# Designing a minibinder against RimM

The target is the bacterial ribosome maturation factor RimM.

Target sequence: MADRSPAAKSEASTEEVPLGHVVGIFGVTGEVRLHLYNRESDLLRVSRLVSLTSPQGERREAKVIARSGAGGRVLCRIDGVTDRDAAAALRDWKIAIHPSQLPPPPPGEYYHRDLIGLAVTTASGQALGRVTEIQDAGEVDVWVVHDGVEERFIPAIAAYVLNVDVPAGQVTVADRCASTS

Starting binder: MMTFREFMRKQFELARKAKEDRSIYREAAREVYDMLKESEDSFSASQLDNAMELFIIKFNAAGMSKEEILELFRQ

Predicted starting complex, target first:
Amino acid sequence: MADRSPAAKSEASTEEVPLGHVVGIFGVTGEVRLHLYNRESDLLRVSRLVSLTSPQGERREAKVIARSGAGGRVLCRIDGVTDRDAAAALRDWKIAIHPSQLPPPPPGEYYHRDLIGLAVTTASGQALGRVTEIQDAGEVDVWVVHDGVEERFIPAIAAYVLNVDVPAGQVTVADRCASTS
Amino acid sequence: MMTFREFMRKQFELARKAKEDRSIYREAAREVYDMLKESEDSFSASQLDNAMELFIIKFNAAGMSKEEILELFRQ
């Protein structure tokens, strides 16, 4: 843990979730066109606080809201950007969102980044370590759990993952998961 | 010699491909089984149990019946 940054470990150089970047302007009232890395995302269809980073590293925060334009364009209004010159200045700026600004997932679903670091215990109370990785393995994700010595691979199905409590930082798994230690 | 982590990643990859193309799932499952048999002396009993459990779960989820999966173990 860094002295000034106790977040989860000398960790990721950024905790923000990249969303895309500004590709150009639209109109004369300050809208920009965005390229979103996830083209199916509707995250910005509601006003949200995001960070904007220039190619030179200048950062600012702003509330933004996007809409669909003709031809599948993503058009974005950025608070404080009200004319064409201001919009043009944002060309090539990257847009990202802090995880705290993400909507909660539907019940029973979880963001993978929220699962990393959760403490894993069996139903009988045996500690197995922490989730270090989620492997996308087709129909069934596999959670990698590491106790500092060895890894365990737990299929993410109800028979094995009994309870996930992200706010408490805990996952309860079936006792059979301990037999792999 | 394949490490346990490398084996598990290959197993997951083969199961994913078999879900995308069911015509190969018997071959993919056989490949996983063969790799497991080739490595079984290198893995702990707990690792072998974990690998076998995941093999059954993942290929069953990909559409291979439990009977078909178990047939490989009878060899």

All structures and effects described here are computed, and none has been confirmed by experiment.

## The central contacts and supporting helices

The Phe12Leu/Asn50Glu mutant is predicted to lose affinity relative to the starting binder, our initial reference. Binder Phe12, on helix 1, packs against target Gln135, Ala137, Val142 and Phe153, while Asn50, on helix 3, hydrogen-bonds to the target's Phe153 backbone. The mutant cannot be placed reliably. Leucine may underfill the site, and glutamate lacks asparagine's hydrogen-bond donor.

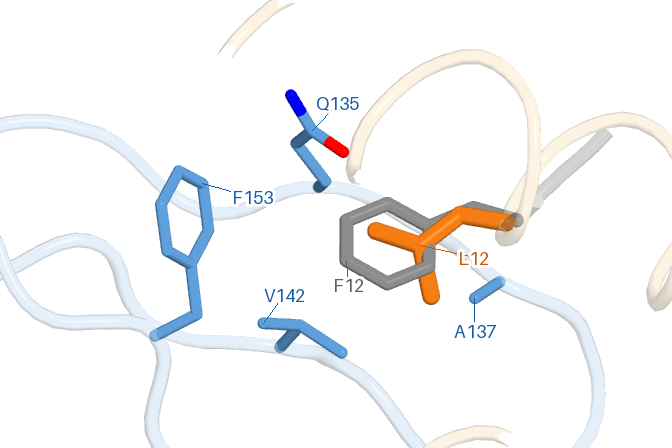
Phe12Leu beside target Gln135, Ala137, Val142 and Phe153, with the old side chain gray, the new one orange and target residues blue. In every panel, a dashed line is a polar contact in that particular model; the description keeps to bonds found in a majority of the models.

For Ile57Val, the predicted verdict is a greatly improved binder. Both side chains rest against target Pro155 and Tyr160, and binder Arg16 gains a contact with target Ala137. Removing one methyl group may let helix 3 settle more comfortably. This mutant becomes the reference.

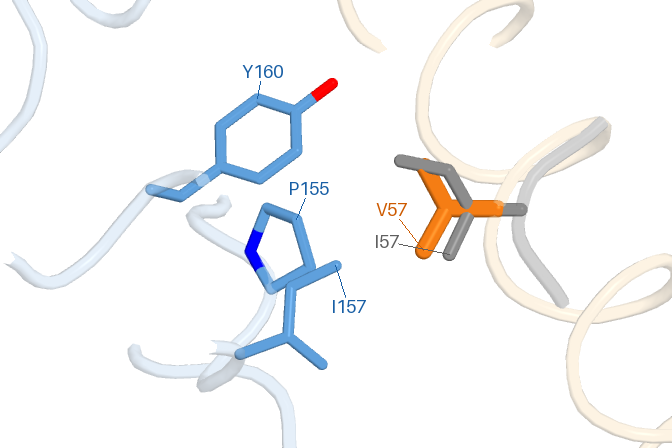
Ile57Val with target Pro155, Ile157 and Tyr160.

Tyr33Ala with Leu72Ile is expected to strengthen the complex. These positions, on binder helices 2 and 4, make no lasting target contact before or after, so contacts do not explain the gain. Both substitutions are carried forward.

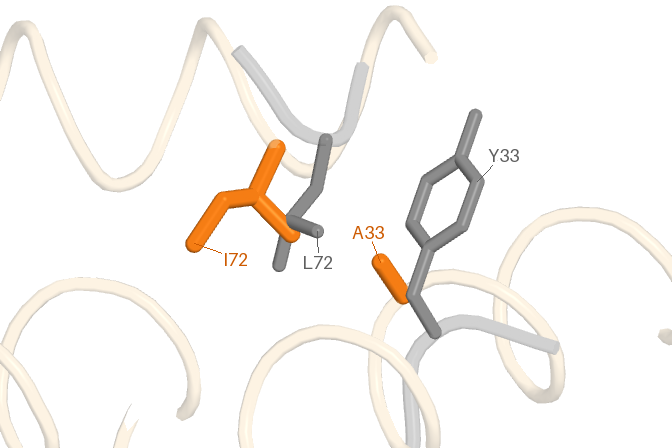
Tyr33Ala and Leu72Ile, with no target residue near enough to show.

The Phe12Leu/Glu53Arg mutant should bind far less tightly than the reference. Binder Glu53, on helix 3, packs against and hydrogen-bonds to target Tyr160 and forms a salt bridge with target Arg176. Arginine replaces that attraction with neighbouring positive charges. Meanwhile, binder Leu12 misses target Phe153, and binder Arg16 releases target Asp136 and Ala137. Either substitution could be costly.

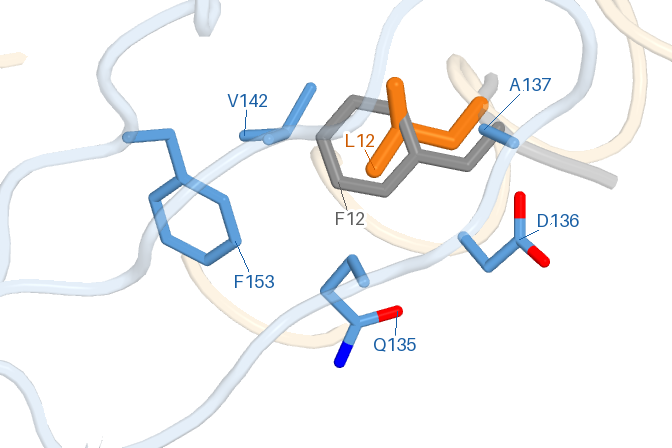
Phe12Leu with target Gln135, Ala137, Val142 and Phe153.

Phe12Thr with Leu54Asp severely hurts predicted binding, leaving no dependable model of the complex. Binder Leu54, on helix 3, lies against target Val142, Phe153 and Pro155, sharing a hydrophobic patch with binder Phe12. Threonine would cover less of this patch, and aspartate would probably bury a charge there.

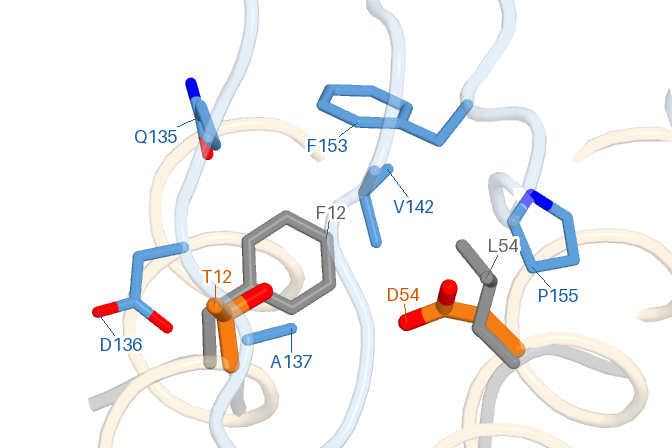
Phe12Thr and Leu54Asp overlaid on the reference pose, near target Val142, Phe153 and Pro155.

## The Asp136–Glu139 edge and the neighbouring patch

The Ala15Pro/Arg16Ala mutant is predicted to lose much of its affinity. Binder Ala15 only grazes target Ala137 and Gly138, whereas Arg16 packs against target Asp136 and Ala137 and hydrogen-bonds to the Asp136 backbone. Neither replacement holds a contact, and binder Lys19 stops packing on target Glu139. Alanine lacks arginine's reach, and proline may distort helix 1.

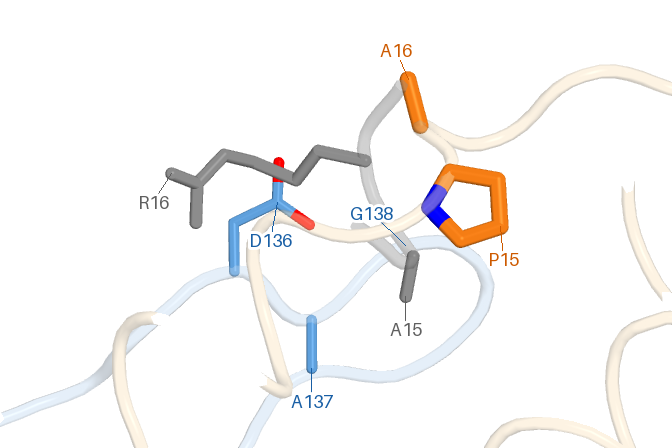
Ala15Pro and Arg16Ala beside target Asp136, Ala137 and Gly138.

For Arg16Gly with Leu54Phe, the computed verdict is a badly impaired binder. Its position on the target becomes uncertain. Glycine removes the side chain that reaches target Asp136 and may loosen the helix, while phenylalanine may crowd the space leucine fills.

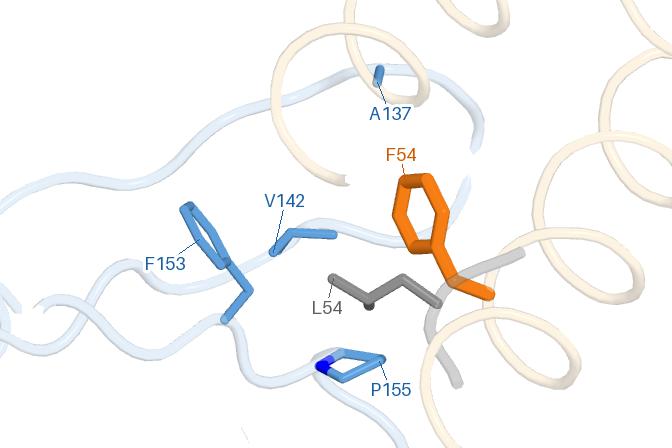
Leu54Phe with target Ala137, Val142, Phe153 and Pro155.

Leu54Trp alone is expected to weaken the complex greatly. No convincing arrangement replaces leucine's packing against target Val142, Phe153 and Pro155. Since tryptophan is also hydrophobic, the likely problem is its size and shape.

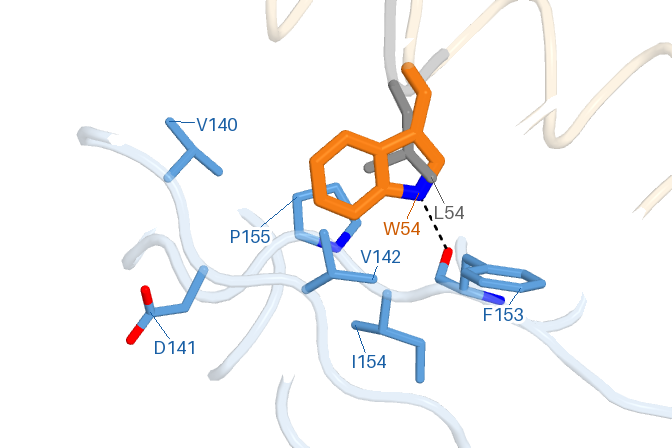
Leu54Trp among target Val140, Val142, Phe153 and Pro155.

The Arg16Lys/Arg22Asn mutant should bind less tightly than the reference. Binder Lys16 touches target Gly138 but loses the hydrogen bond to the Asp136 backbone, suggesting that positive charge alone cannot reproduce arginine's geometry. In the binder's loop, Asn22 gives up Arg22's salt bridge to target Glu139. Binder Lys19 takes over that pairing but loses its own hold on target Gly138.

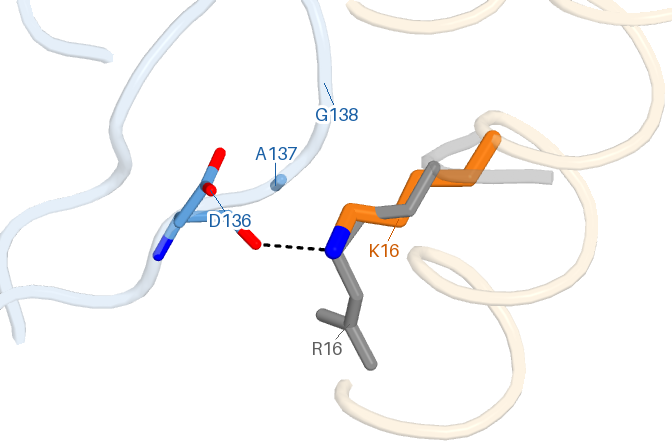
Arg16Lys beside target Asp136, Ala137 and Gly138.

## The helix 3 face and its helix 1 neighbours

Glu53Leu with Val57Trp hurts predicted binding. Binder Leu53 still packs on target Tyr160 but forfeits the hydrogen bond and the salt bridge to target Arg176. Binder Trp57 keeps target Pro155, leaves Tyr160 and spreads across Ala137, Val140 and Val142. New polar contacts form elsewhere, but binder Phe12 loses some packing and Arg16 its backbone hydrogen bond.

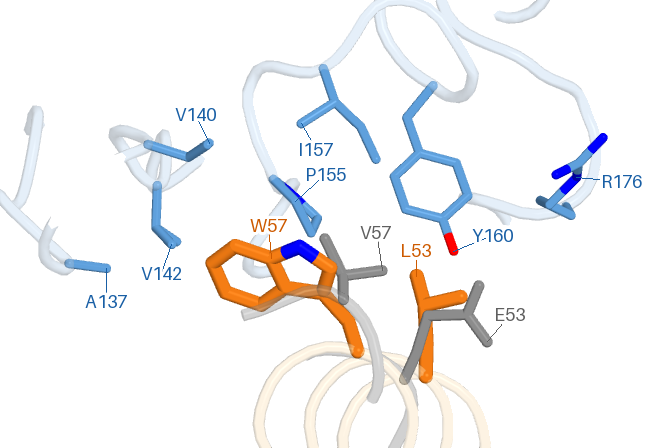
Glu53Leu and Val57Trp with target Val140, Val142, Pro155, Tyr160 and Arg176.

The Phe12Trp/Asn50Asp mutant suffers a large predicted loss of affinity and has no well-defined binding mode. Tryptophan may overfill the binder's Phe12 site. Aspartate resembles asparagine in shape but cannot donate a side-chain hydrogen bond, which may break the link to the target's Phe153 backbone.

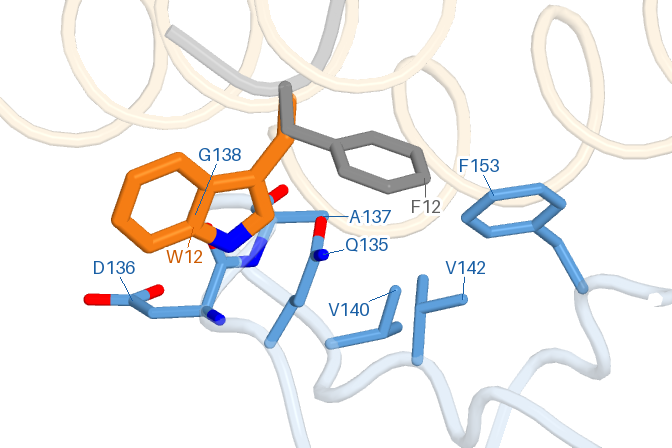
Phe12Trp overlaid on the reference pose, near target Gln135, Ala137, Val142 and Phe153.

For Glu53Leu alone, the predicted verdict is a severely impaired binder. The complex can no longer be modelled with confidence, which points to glutamate's polar bonds with target Tyr160 and Arg176 as an anchor. The milder loss seen alongside Val57Trp suggests that tryptophan's broader packing partly compensates.

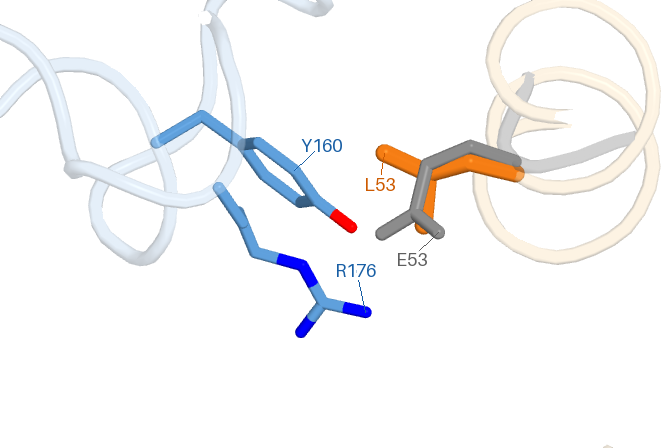
Glu53Leu overlaid on the reference pose, beside target Tyr160 and Arg176.

Phe55Tyr with Lys58Val is expected to strengthen the complex. Binder position 55 has no persistent target contact in either form. Val58 packs on target Ala137 as lysine did, while binder Arg16 loses its contact there. A compact, uncharged side chain may suit this spot, but the contacts give no clear explanation and neither substitution is tested alone. This mutant becomes the reference.

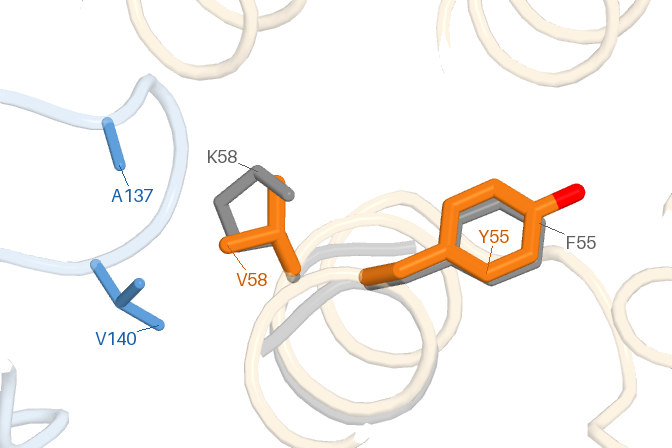
Phe55Tyr and Lys58Val, with target Ala137 and Val140.

The Met8Glu/Val57Ile mutant should bind far less tightly than the reference. No trustworthy complex emerges. Binder Met8 packs on target Phe153, so glutamate would press a charge against an aromatic ring. Restoring isoleucine beside target Pro155 and Tyr160 also reverses an earlier gain, so both substitutions may contribute.

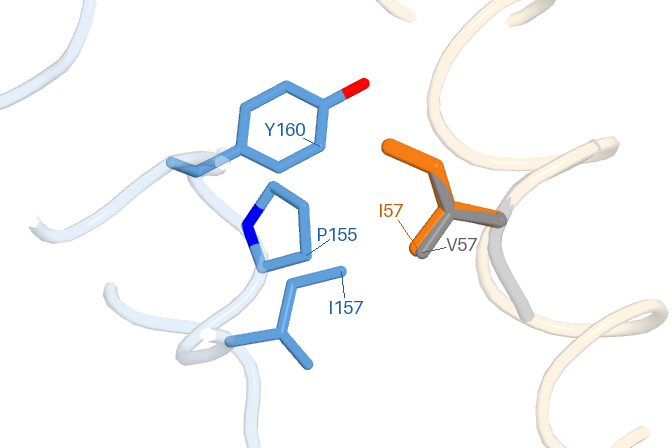
Val57Ile overlaid on the reference pose, near target Pro155, Ile157 and Tyr160.

Arg5His with Ser46Tyr is roughly neutral for predicted binding. Binder His5 trades arginine's salt bridge to target Glu151 for a hydrogen bond and packs on Glu151 and Phe153. Binder Ser46 only brushes target Glu150 and Ser179, whereas Tyr46 lies against Arg152, Ser179 and Thr180. The added packing may merely offset the lost salt bridge. The reference is retained.

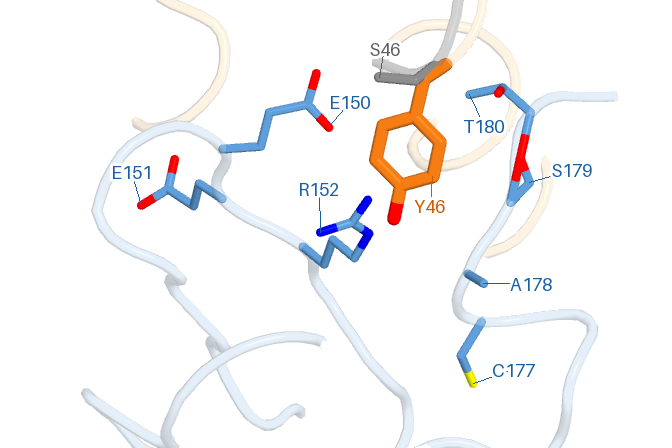
Ser46Tyr with target Glu150, Arg152, Ser179 and Thr180.

## What RimM wants from a binder

The best design carries Tyr33Ala, Phe55Tyr, Ile57Val, Lys58Val and Leu72Ile, and is predicted to bind far better than the starting binder.

Final binder: MMTFREFMRKQFELARKAKEDRSIYREAAREVADMLKESEDSFSASQLDNAMELYIVVFNAAGMSKEEILEIFRQ

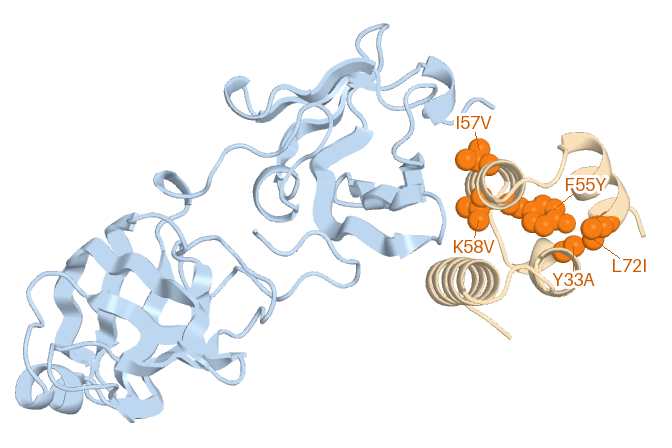
The final complex, with the target pale blue, the binder pale orange and side chains that differ from the start as orange spheres.

The predictions favor a closely fitted hydrophobic centre. Binder Phe4, Met8, Phe12 and Leu54 gather around target Phe153, with Phe12 and Leu54 also covering Val142. Valine suits binder position 57, against target Pro155 and Tyr160, and is accommodated at 58, against Ala137.

Around this centre, they favor specific polar partners, most clearly binder Glu53 for target Tyr160 and Arg176. Evidence from paired substitutions also supports binder Asn50 for the target's Phe153 backbone, Arg16 for its Asp136 backbone and Arg22 for its Glu139. Binder positions 5 and 46 appear more tolerant.

The models argue most directly against tryptophan at binder position 54 and leucine at 53. With less certainty about individual causes, they also discourage resizing Phe12, introducing acids at 8, 50 or 54, putting proline or glycine into helix 1, and placing a positive charge opposite target Arg176.